# An antibody Fv against an acidic face of a bacterial protein

The target was an unannotated bacterial protein, or possibly one domain of it: MSELDITVKDVSGAQRQEVTVPGNAAALKIIAALVNQMNLPVNSPDNTPMSYKFHHEETGRQIKDEMTLLEAGVSNGDSLRLVPEIVAG

The starting binder was an antibody Fv with these heavy and light chains: VH: DVQLQESGPSLVKPSQTLSLTCSVTGDSVGSGLWSWIRKFPGNRLEYMGYVFSSGNTYYNPSLKSRISITRDTSKNQYYLDLNSVTTEDTATYYCANLREDYWGQGTLVTVSA VL: DIVLTQSPATLSVTPGNSVSLSCRASQSVLLNLHWYQQKSHESPRLLIKFISTLASGIPSRFSGSGSGTDFTLSINSVETEDFGMYFCQQRPGRLTTFGGGTKLEIK

Predicted complex (target, then binder):
Amino acid sequence: MSELDITVKDVSGAQRQEVTVPGNAAALKIIAALVNQMNLPVNSPDNTPMSYKFHHEETGRQIKDEMTLLEAGVSNGDSLRLVPEIVAG
Amino acid sequence: DVQLQESGPSLVKPSQTLSLTCSVTGDSVGSGLWSWIRKFPGNRLEYMGYVFSSGNTYYNPSLKSRISITRDTSKNQYYLDLNSVTTEDTATYYCANLREDYWGQGTLVTVSA
Amino acid sequence: DIVLTQSPATLSVTPGNSVSLSCRASQSVLLNLHWYQQKSHESPRLLIKFISTLASGIPSRFSGSGSGTDFTLSINSVETEDFGMYFCQQRPGRLTTFGGGTKLEIK
Repeated sequence: MSELDITVKDVSGAQRQEVTVPGNAAALKIIAALVNQMNLPVNSPDNTPMSYKFHHEETGRQIKDEMTLLEAGVSNGDSLRLVPEIVAG
Repeated sequence: DVQLQESGPSLVKPSQTLSLTCSVTGDSVGSGLWSWIRKFPGNRLEYMGYVFSSGNTYYNPSLKSRISITRDTSKNQYYLDLNSVTTEDTATYYCANLREDYWGQGTLVTVSA
Repeated sequence: DIVLTQSPATLSVTPGNSVSLSCRASQSVLLNLHWYQQKSHESPRLLIKFISTLASGIPSRFSGSGSGTDFTLSINSVETEDFGMYFCQQRPGRLTTFGGGTKLEIK
């Protein structure tokens, strides 16, 4: 129904995956699954926790965790980059 | 620069298979989503389907099982096969990558006895 | 499938005047509503993405608006190079659909 075929890249571009994801699921849920599946680090080298955000290459925008991909304007064939952020605290 | 070029027959008889090739330069068909789109007489556009870098394909349900889209990454080409054509399949056929707004110049295919 | 209905089918305009083209969706549309232009003997090109965002290199006389099921492409002060076909397009997942098109022609 609302599935999307997309490319997901890590921040360096060294890891990329072509995935089918639900376009009506919140970005946070999709990110959590991909971080696990791609074995991305959840701590920085100095053991500070990190979270990941989607950066939508075609709009140039970061997708809010609570938005669905469709709400954020992601379409079939688009690229999303997983960009780590240091969690304050 | 990226260029897409359609090639194939301009005339096909009813009941035959229409086969077209899209040759791509400047980008790899192994990456991204590569589509076929046609324009009928009367200027109506119809999205036919795609092949994605994963190998996944999607076909417009209106074409049912008549359509096949394949690719050859070593030649950097992708293909359209449309089986059992009728005069209603007369159209200008475009290969395209919609996300990048890349389009071929289009090729007119006439289905006629 | 979502049907996109464009009106009018043909719009005649004198260069210098402004026009509005309508696209109506059979179901509510989120953000993935786009507009394409196709001039005679050319391939389509993207004009407006995401309802209202101009594609790269598109003149500011073009604008898009709308929400829900009703969308409008506006051309302020039509120029002679603007004549041709205009299509709306929606991508609600793997499915891509085009409207029936509006032909913009010289009056």

The site had two main parts. One was a set of target strands carrying the acidic residues E3, D5 and E18, along with I6 and T20. The other ran from the helical residues L70 and E71 into a loop spanning G73 to D78. Heavy CDR2 lay over the strands, light CDR1 met the helix and the start of the loop, and heavy L33 and R99 reached the loop's far end. Light R94, in CDR3, paired its positive charge with target E3 and D5. Numbering is sequential along each chain and follows no antibody scheme.

Each effect came from comparing predicted complexes, so structures and outcomes alike were computed, not measured. Every variant was built on the best design so far, called the template, and judged against it.

## The strand edge and the light-chain loops

The first variant, heavy N56F, ranked about the same as the starting design. The asparagine had formed hydrogen bonds with target D5 and T20, whereas the phenylalanine simply rested against D5. An aromatic ring cannot replace those bonds, so either they were worth little or the new surface contact made up for them. The template kept N56.

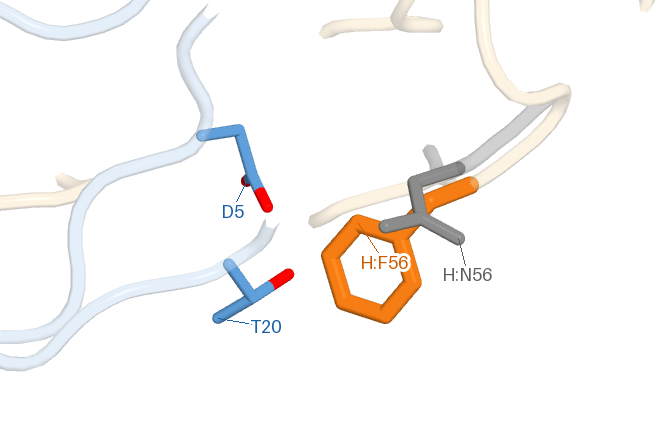
Heavy N56F beside target D5 and T20, with the old side chain in gray, the new one in orange and target residues in blue. Dashes in these pictures mark polar contacts in a single prediction; some don't hold up in repeat predictions, and the text doesn't count them.

Light G93N was predicted to diminish binding sharply. This CDR3 glycine had only grazed target S2, E3, L4, L70 and N76, and with asparagine in its place the complex could not be modelled reliably. Glycine fits tight spaces and allows backbone angles that most residues resist. Either property may have mattered here, right beside light R94, and the glycine stayed.

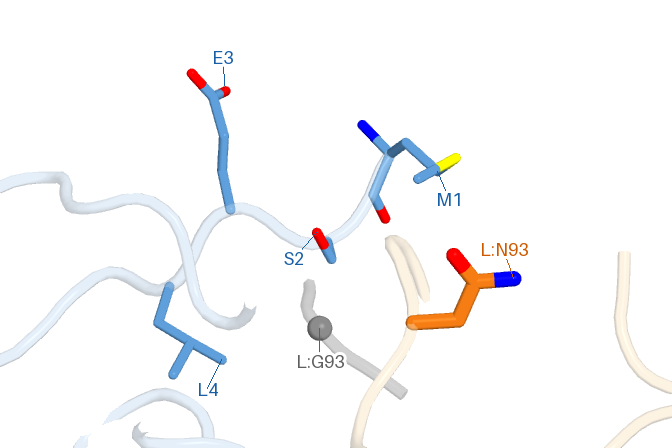
Light G93N, laid onto the template's pose, with target M1, S2, E3 and L4.

Together, light F50T and light P92V were expected to enhance affinity. In CDR2, F50 had leaned on target T59 and G73, while the smaller threonine only brushed T59. In CDR3, the proline had scarcely reached target M1 and S2, but the valine settled against L70. Light N32 also moved its hydrogen bond from the backbone of target V74 to that of L70, and light R94 lost its packing against target N76. Valine meeting leucine was a plausible hydrophobic gain, although neither edit was tested alone. Both went into the template.

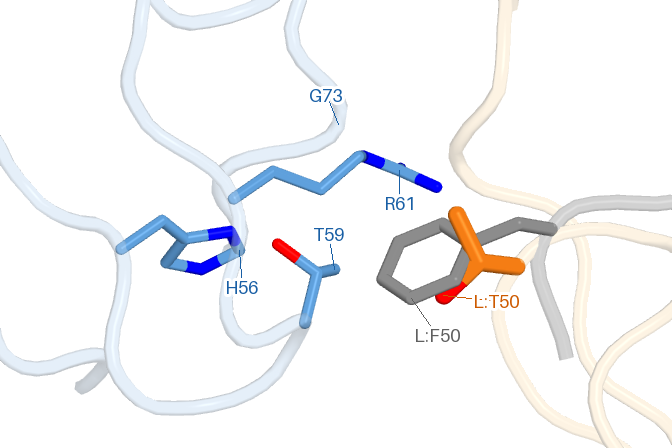
Light F50T with target H56, T59, R61 and G73.

## Heavy CDR1 and CDR2, between the strands and the loop

The pair heavy F52L and heavy S53D ranked far worse. F52 had spread its ring across target D5, I6 and E18, and S53 had touched E18 and hydrogen bonded to it. The variant gave no trustworthy binding arrangement, so its contacts could not be read. Leucine lacks the flat face of phenylalanine, and aspartate would put a negative charge beside a glutamate. Either could have been responsible, and neither was kept.

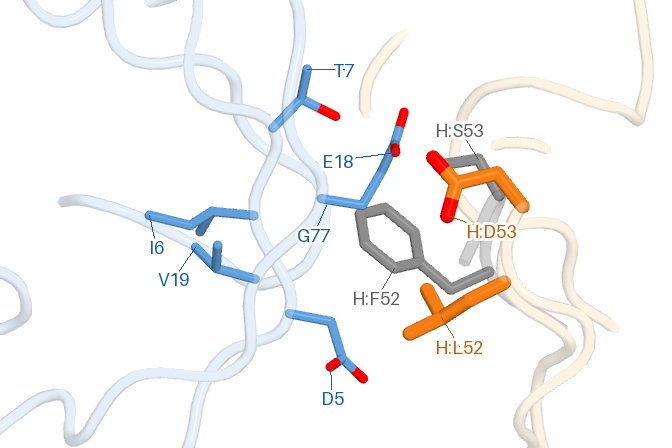
Heavy F52L and S53D, overlaid on the template's pose, with target D5, I6, T7, E18, V19 and G77.

Combining heavy L33T with heavy F52T was expected to hurt badly. L33, in CDR1, had lain against target N76 and G77, next to the strand patch covered by F52. With threonine at both positions, the placement of the antibody became uncertain. Two large nonpolar side chains had given way to short, partly polar ones, which probably left the middle of the interface underfilled. The template was unchanged.

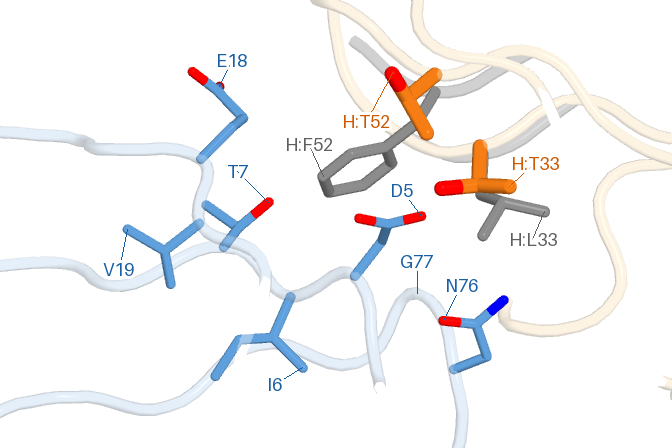
Heavy L33T and F52T on the template's pose, with target D5, I6, E18, N76 and G77 among the residues drawn.

A large drop in affinity was predicted for heavy S53Q with heavy S54Y. S53 had held a hydrogen bond to target E18, which S54 touched only lightly, and no dependable complex emerged once they were replaced. Glutamine and tyrosine can both donate hydrogen bonds, so the likelier difficulty was fitting their greater length and bulk at the tip of CDR2. Both serines were retained.

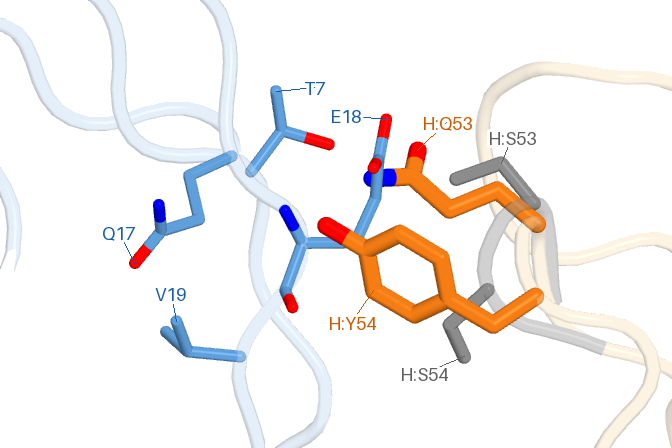
Heavy S53Q and S54Y, superposed on the template's pose, near target T7, Q17, E18 and V19.

Heavy L33G with heavy S54A also ranked far below the template. Glycine removed the whole side chain that had met target N76 and G77, and alanine removed a hydroxyl near E18. The prediction did not settle on a convincing pose. The leucine looked like the greater loss, given how slight the serine's contact had been, but the pair could not prove that. Both edits were dropped.

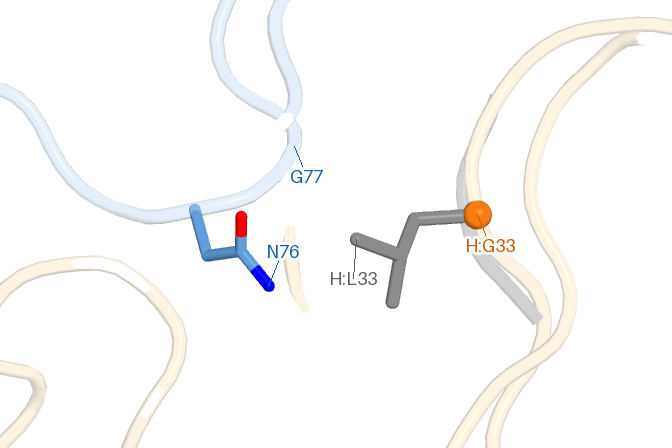
Heavy L33G, placed on the template's pose, with target N76 and G77.

On its own, heavy L33Y was expected to reduce affinity severely. The leucine's fit against target N76 and G77 gave way to a complex too uncertain to interpret. A tyrosine ring may simply have been too large for the space. Since the variants with smaller residues here had also fared poorly, albeit alongside other edits, the position seemed to call for something close to leucine in size and shape. L33 remained.

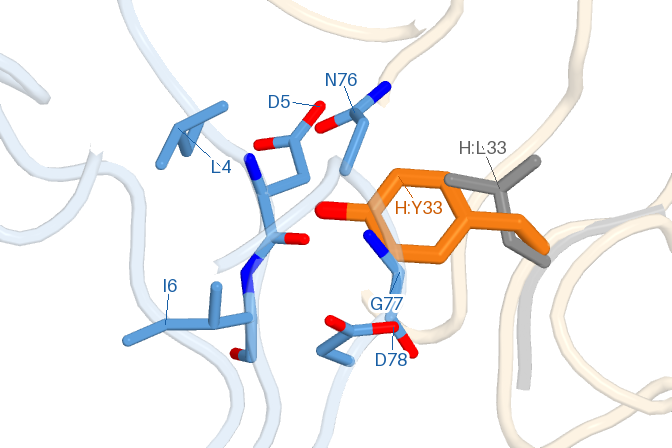
Heavy L33Y, set on the template's pose, with target L4, D5, I6, N76, G77 and D78.

## Around target E58 and the helix

Heavy R99K, paired with the reversion light V92P, was predicted to leave binding essentially unchanged. In the current template, R99 of heavy CDR3 formed salt bridges with target E57 and E58 and a hydrogen bond to S79. Lysine kept the salt bridge and packing with E58 alone. The restored proline, meanwhile, made only glancing contact with target L70, where valine had fitted snugly. These losses cost little overall, which suggested that lysine could supply the needed charge and that the valine contact was not essential. The template kept R99 and V92.

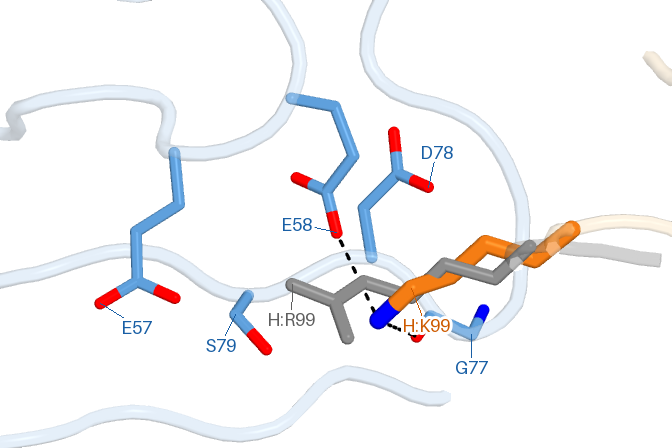
Heavy R99K with target E57, E58, G77, D78 and S79.

Light N32S was expected neither to help nor to hurt. The CDR1 asparagine had hydrogen bonded to the backbone of target L70 and to S75 while resting on G73. The shorter serine hardly reached G73 and S75, but the backbones of light R91 and G93 gained hydrogen bonds to target S75 and N76, respectively. Those may have offset the loss. N32 stayed in place.

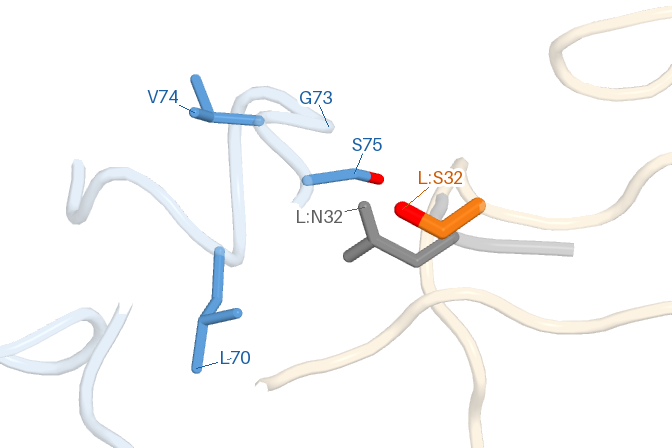
Light N32S with target L70, G73, V74 and S75.

## The acidic strands and their partners

The variant carrying light L31K and light R94Y ranked worse. L31 had covered target A72 and G73, whereas lysine sat close to the like charge of target R61. R94 had formed salt bridges with target E3 and D5. Tyrosine gave these up, instead hydrogen bonding to the backbone of S2 and lying along S2, E3, L4 and L70.

The pose shifted as well. New hydrogen bonds appeared, including one from heavy S31 to target E18, but light L30 came away from target L70 and E71, and heavy R99 lost its packing with E58. Added repulsion and lost charge pairing could each have contributed, and neither edit was adopted.

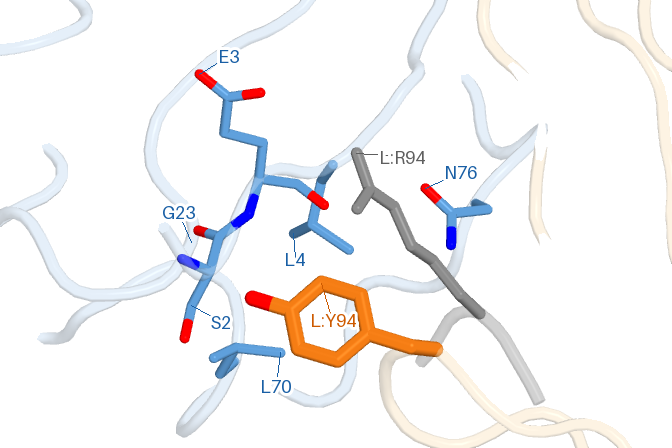
Light R94Y, with the old binder laid onto the new pose, near target S2, E3, L4, G23, L70 and N76.

Heavy F52R was predicted to diminish binding. The arginine made a salt bridge with target D5, but the ring's broad contact with D5, I6 and E18 was gone and the antibody adopted a different pose. Even among acidic residues, then, a complementary charge did not appear to replace a well-fitted nonpolar surface. The phenylalanine was kept.

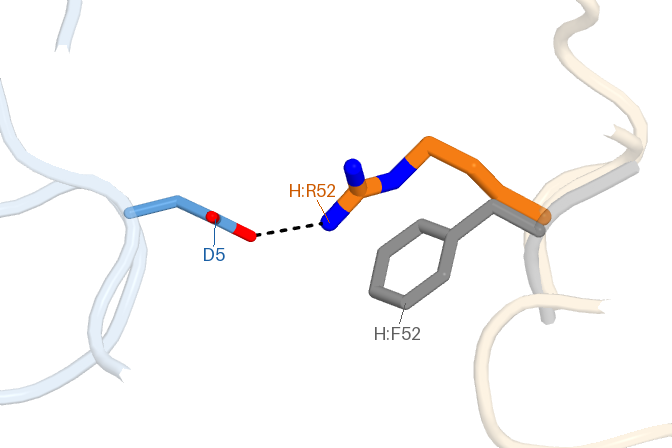
Heavy F52R and target D5, with the old binder laid onto the new pose.

Reduced affinity was also expected from heavy N56S with light R94S. Serine at heavy 56 fell short of the asparagine's hydrogen bonds to target D5 and T20. Serine at light 94 lost the salt bridges and merely skimmed target E3 and N76. Light L30 and L31 also lost contacts with target L70, A72 and G73, although light N32 and R91 gained hydrogen bonds to the loop. Because N56F had given up the same asparagine bonds without cost, the missing arginine was the likelier cause, though it was not isolated. The template stood.

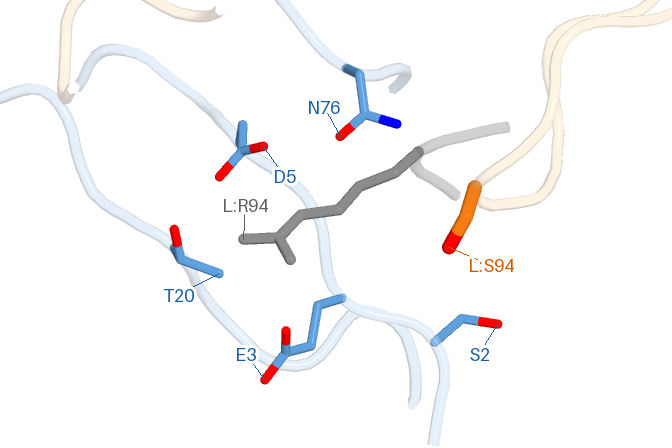
Light R94S with target S2, E3, D5, T20 and N76.

## The helix and loop, from L70 to D78

Light L31I was predicted to boost binding. Leucine had touched target A72 and G73, while isoleucine touched only G73, and heavy R99 lost its hydrogen bond to target S79. The contacts therefore did not explain the gain. Isoleucine branches closer to the backbone and might have steadied CDR1, but that was conjecture. I31 joined the template.

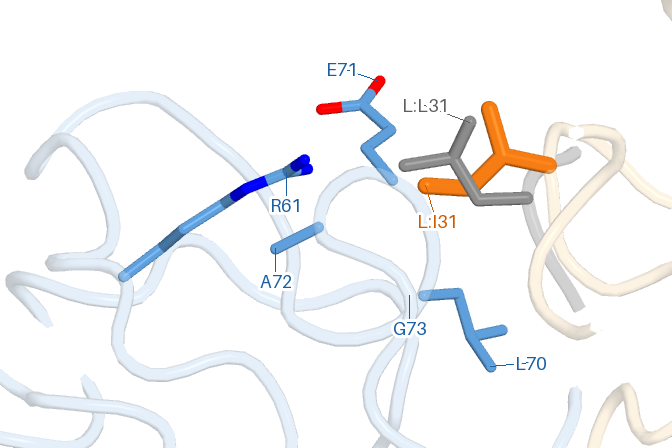
Light L31I with target R61, L70, E71, A72 and G73.

Heavy Y50R with light H34K was expected to hurt considerably. Heavy Y50 had both packed against and hydrogen bonded to target D5 and N76, linking strand and loop, while light H34 had only a faint contact with target S75. The variant could not be placed on the target with any certainty. Losing the tyrosine's rigid bridge may have been the cause, as may the addition of two positive charges near the junction of the antibody's domains. Neither edit was carried forward.

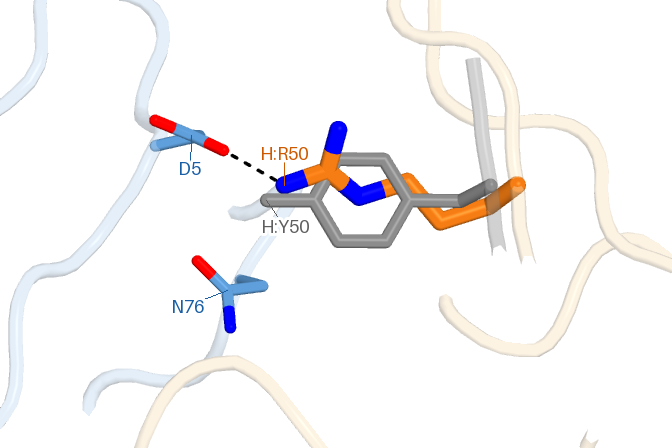
Heavy Y50R with target D5 and N76.

Light N32H ranked better than the template. Histidine preserved the asparagine's hydrogen bond to the backbone of target L70, and it added a hydrogen bond to S75 and ring contacts with L70 and G73. Elsewhere, heavy F52 reached target G77, and light R94 gained a backbone-to-backbone hydrogen bond with target E3. Heavy N56 lost its bonds to D5 and T20, and heavy S53 its packing on E18. Since serine and asparagine had performed alike at light 32, the advantage probably came from a ring that could pack as well as bond. H32 was adopted.

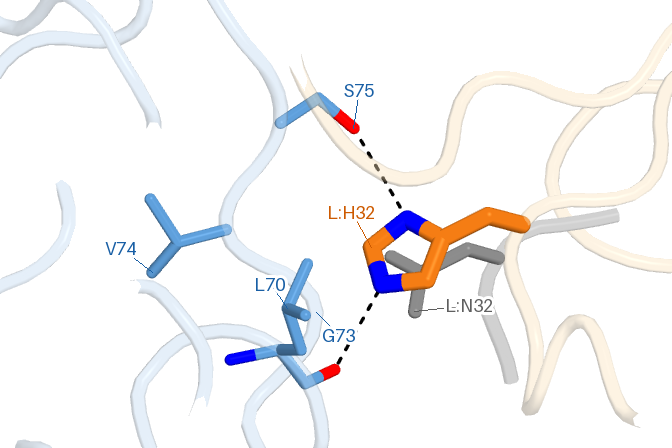
Light N32H with target L70, G73, V74 and S75.

Heavy R99K, this time with the reversion light T50F, was expected to enhance affinity. Arginine had paired with target E58, and lysine kept that contact while adding a salt bridge to D78. Light T50 had no consistent contact with the target, and phenylalanine only brushed G73 and S75. Light H32 lost its hydrogen bond to S75. A lysine shared between acidic residues was an appealing explanation, but the earlier variant containing R99K had been neutral, so the gain may have depended on F50 or on the changed surroundings. Both edits entered the template.

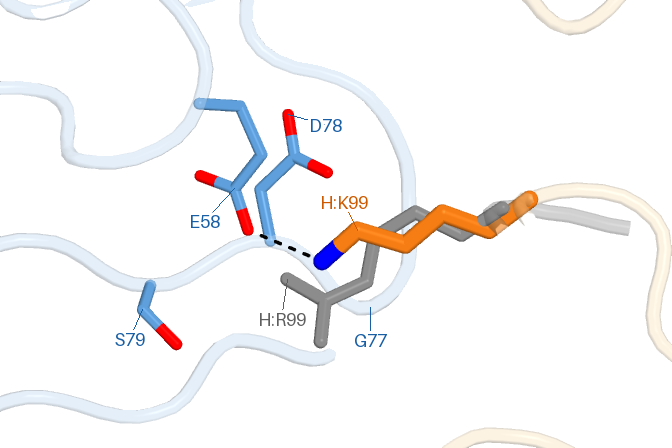
Heavy R99K with target E58, G77, D78 and S79.

## What the target wants

That variant was the best overall, ranking far above the start and giving a confidently predicted interface. It carried heavy R99K and light L31I, N32H and P92V, with light 50 back at its original phenylalanine.

Its sequences were: VH: DVQLQESGPSLVKPSQTLSLTCSVTGDSVGSGLWSWIRKFPGNRLEYMGYVFSSGNTYYNPSLKSRISITRDTSKNQYYLDLNSVTTEDTATYYCANLKEDYWGQGTLVTVSA VL: DIVLTQSPATLSVTPGNSVSLSCRASQSVLIHLHWYQQKSHESPRLLIKFISTLASGIPSRFSGSGSGTDFTLSINSVETEDFGMYFCQQRVGRLTTFGGGTKLEIK

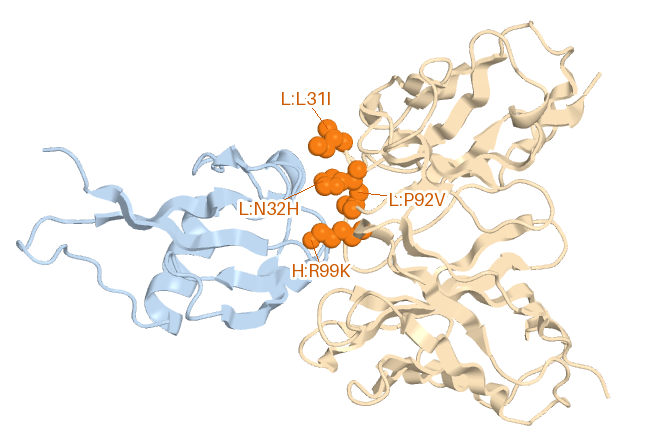
The whole final complex, with the target in pale blue, the binder in pale orange and side chains that differ from the start as orange spheres.

The predictions favored a closely fitted heavy-chain centre: leucine at 33 against target N76, tyrosine at 50 bonding to D5 and N76, and phenylalanine at 52 across D5, I6, E18 and G77. Small hydroxyl side chains at heavy 53 and 54 suited target E18, while heavy 56 was more forgiving.

They favored positive charge at two places, light R94 for target E3 and D5, and heavy K99 for E58 and D78. Around target L70, E71 and G73, they favored nonpolar residues at light 30 and 31 and a histidine at light 32 that both packed and bonded to the backbone.

The changes to avoid, by the same predictions, were enlarging light G93, greatly resizing heavy L33, and trading the ring of heavy F52 for a charge. Paired edits also cautioned against replacing heavy Y50 or light R94, adding bulk or negative charge beside target E18, and placing a lysine near target R61.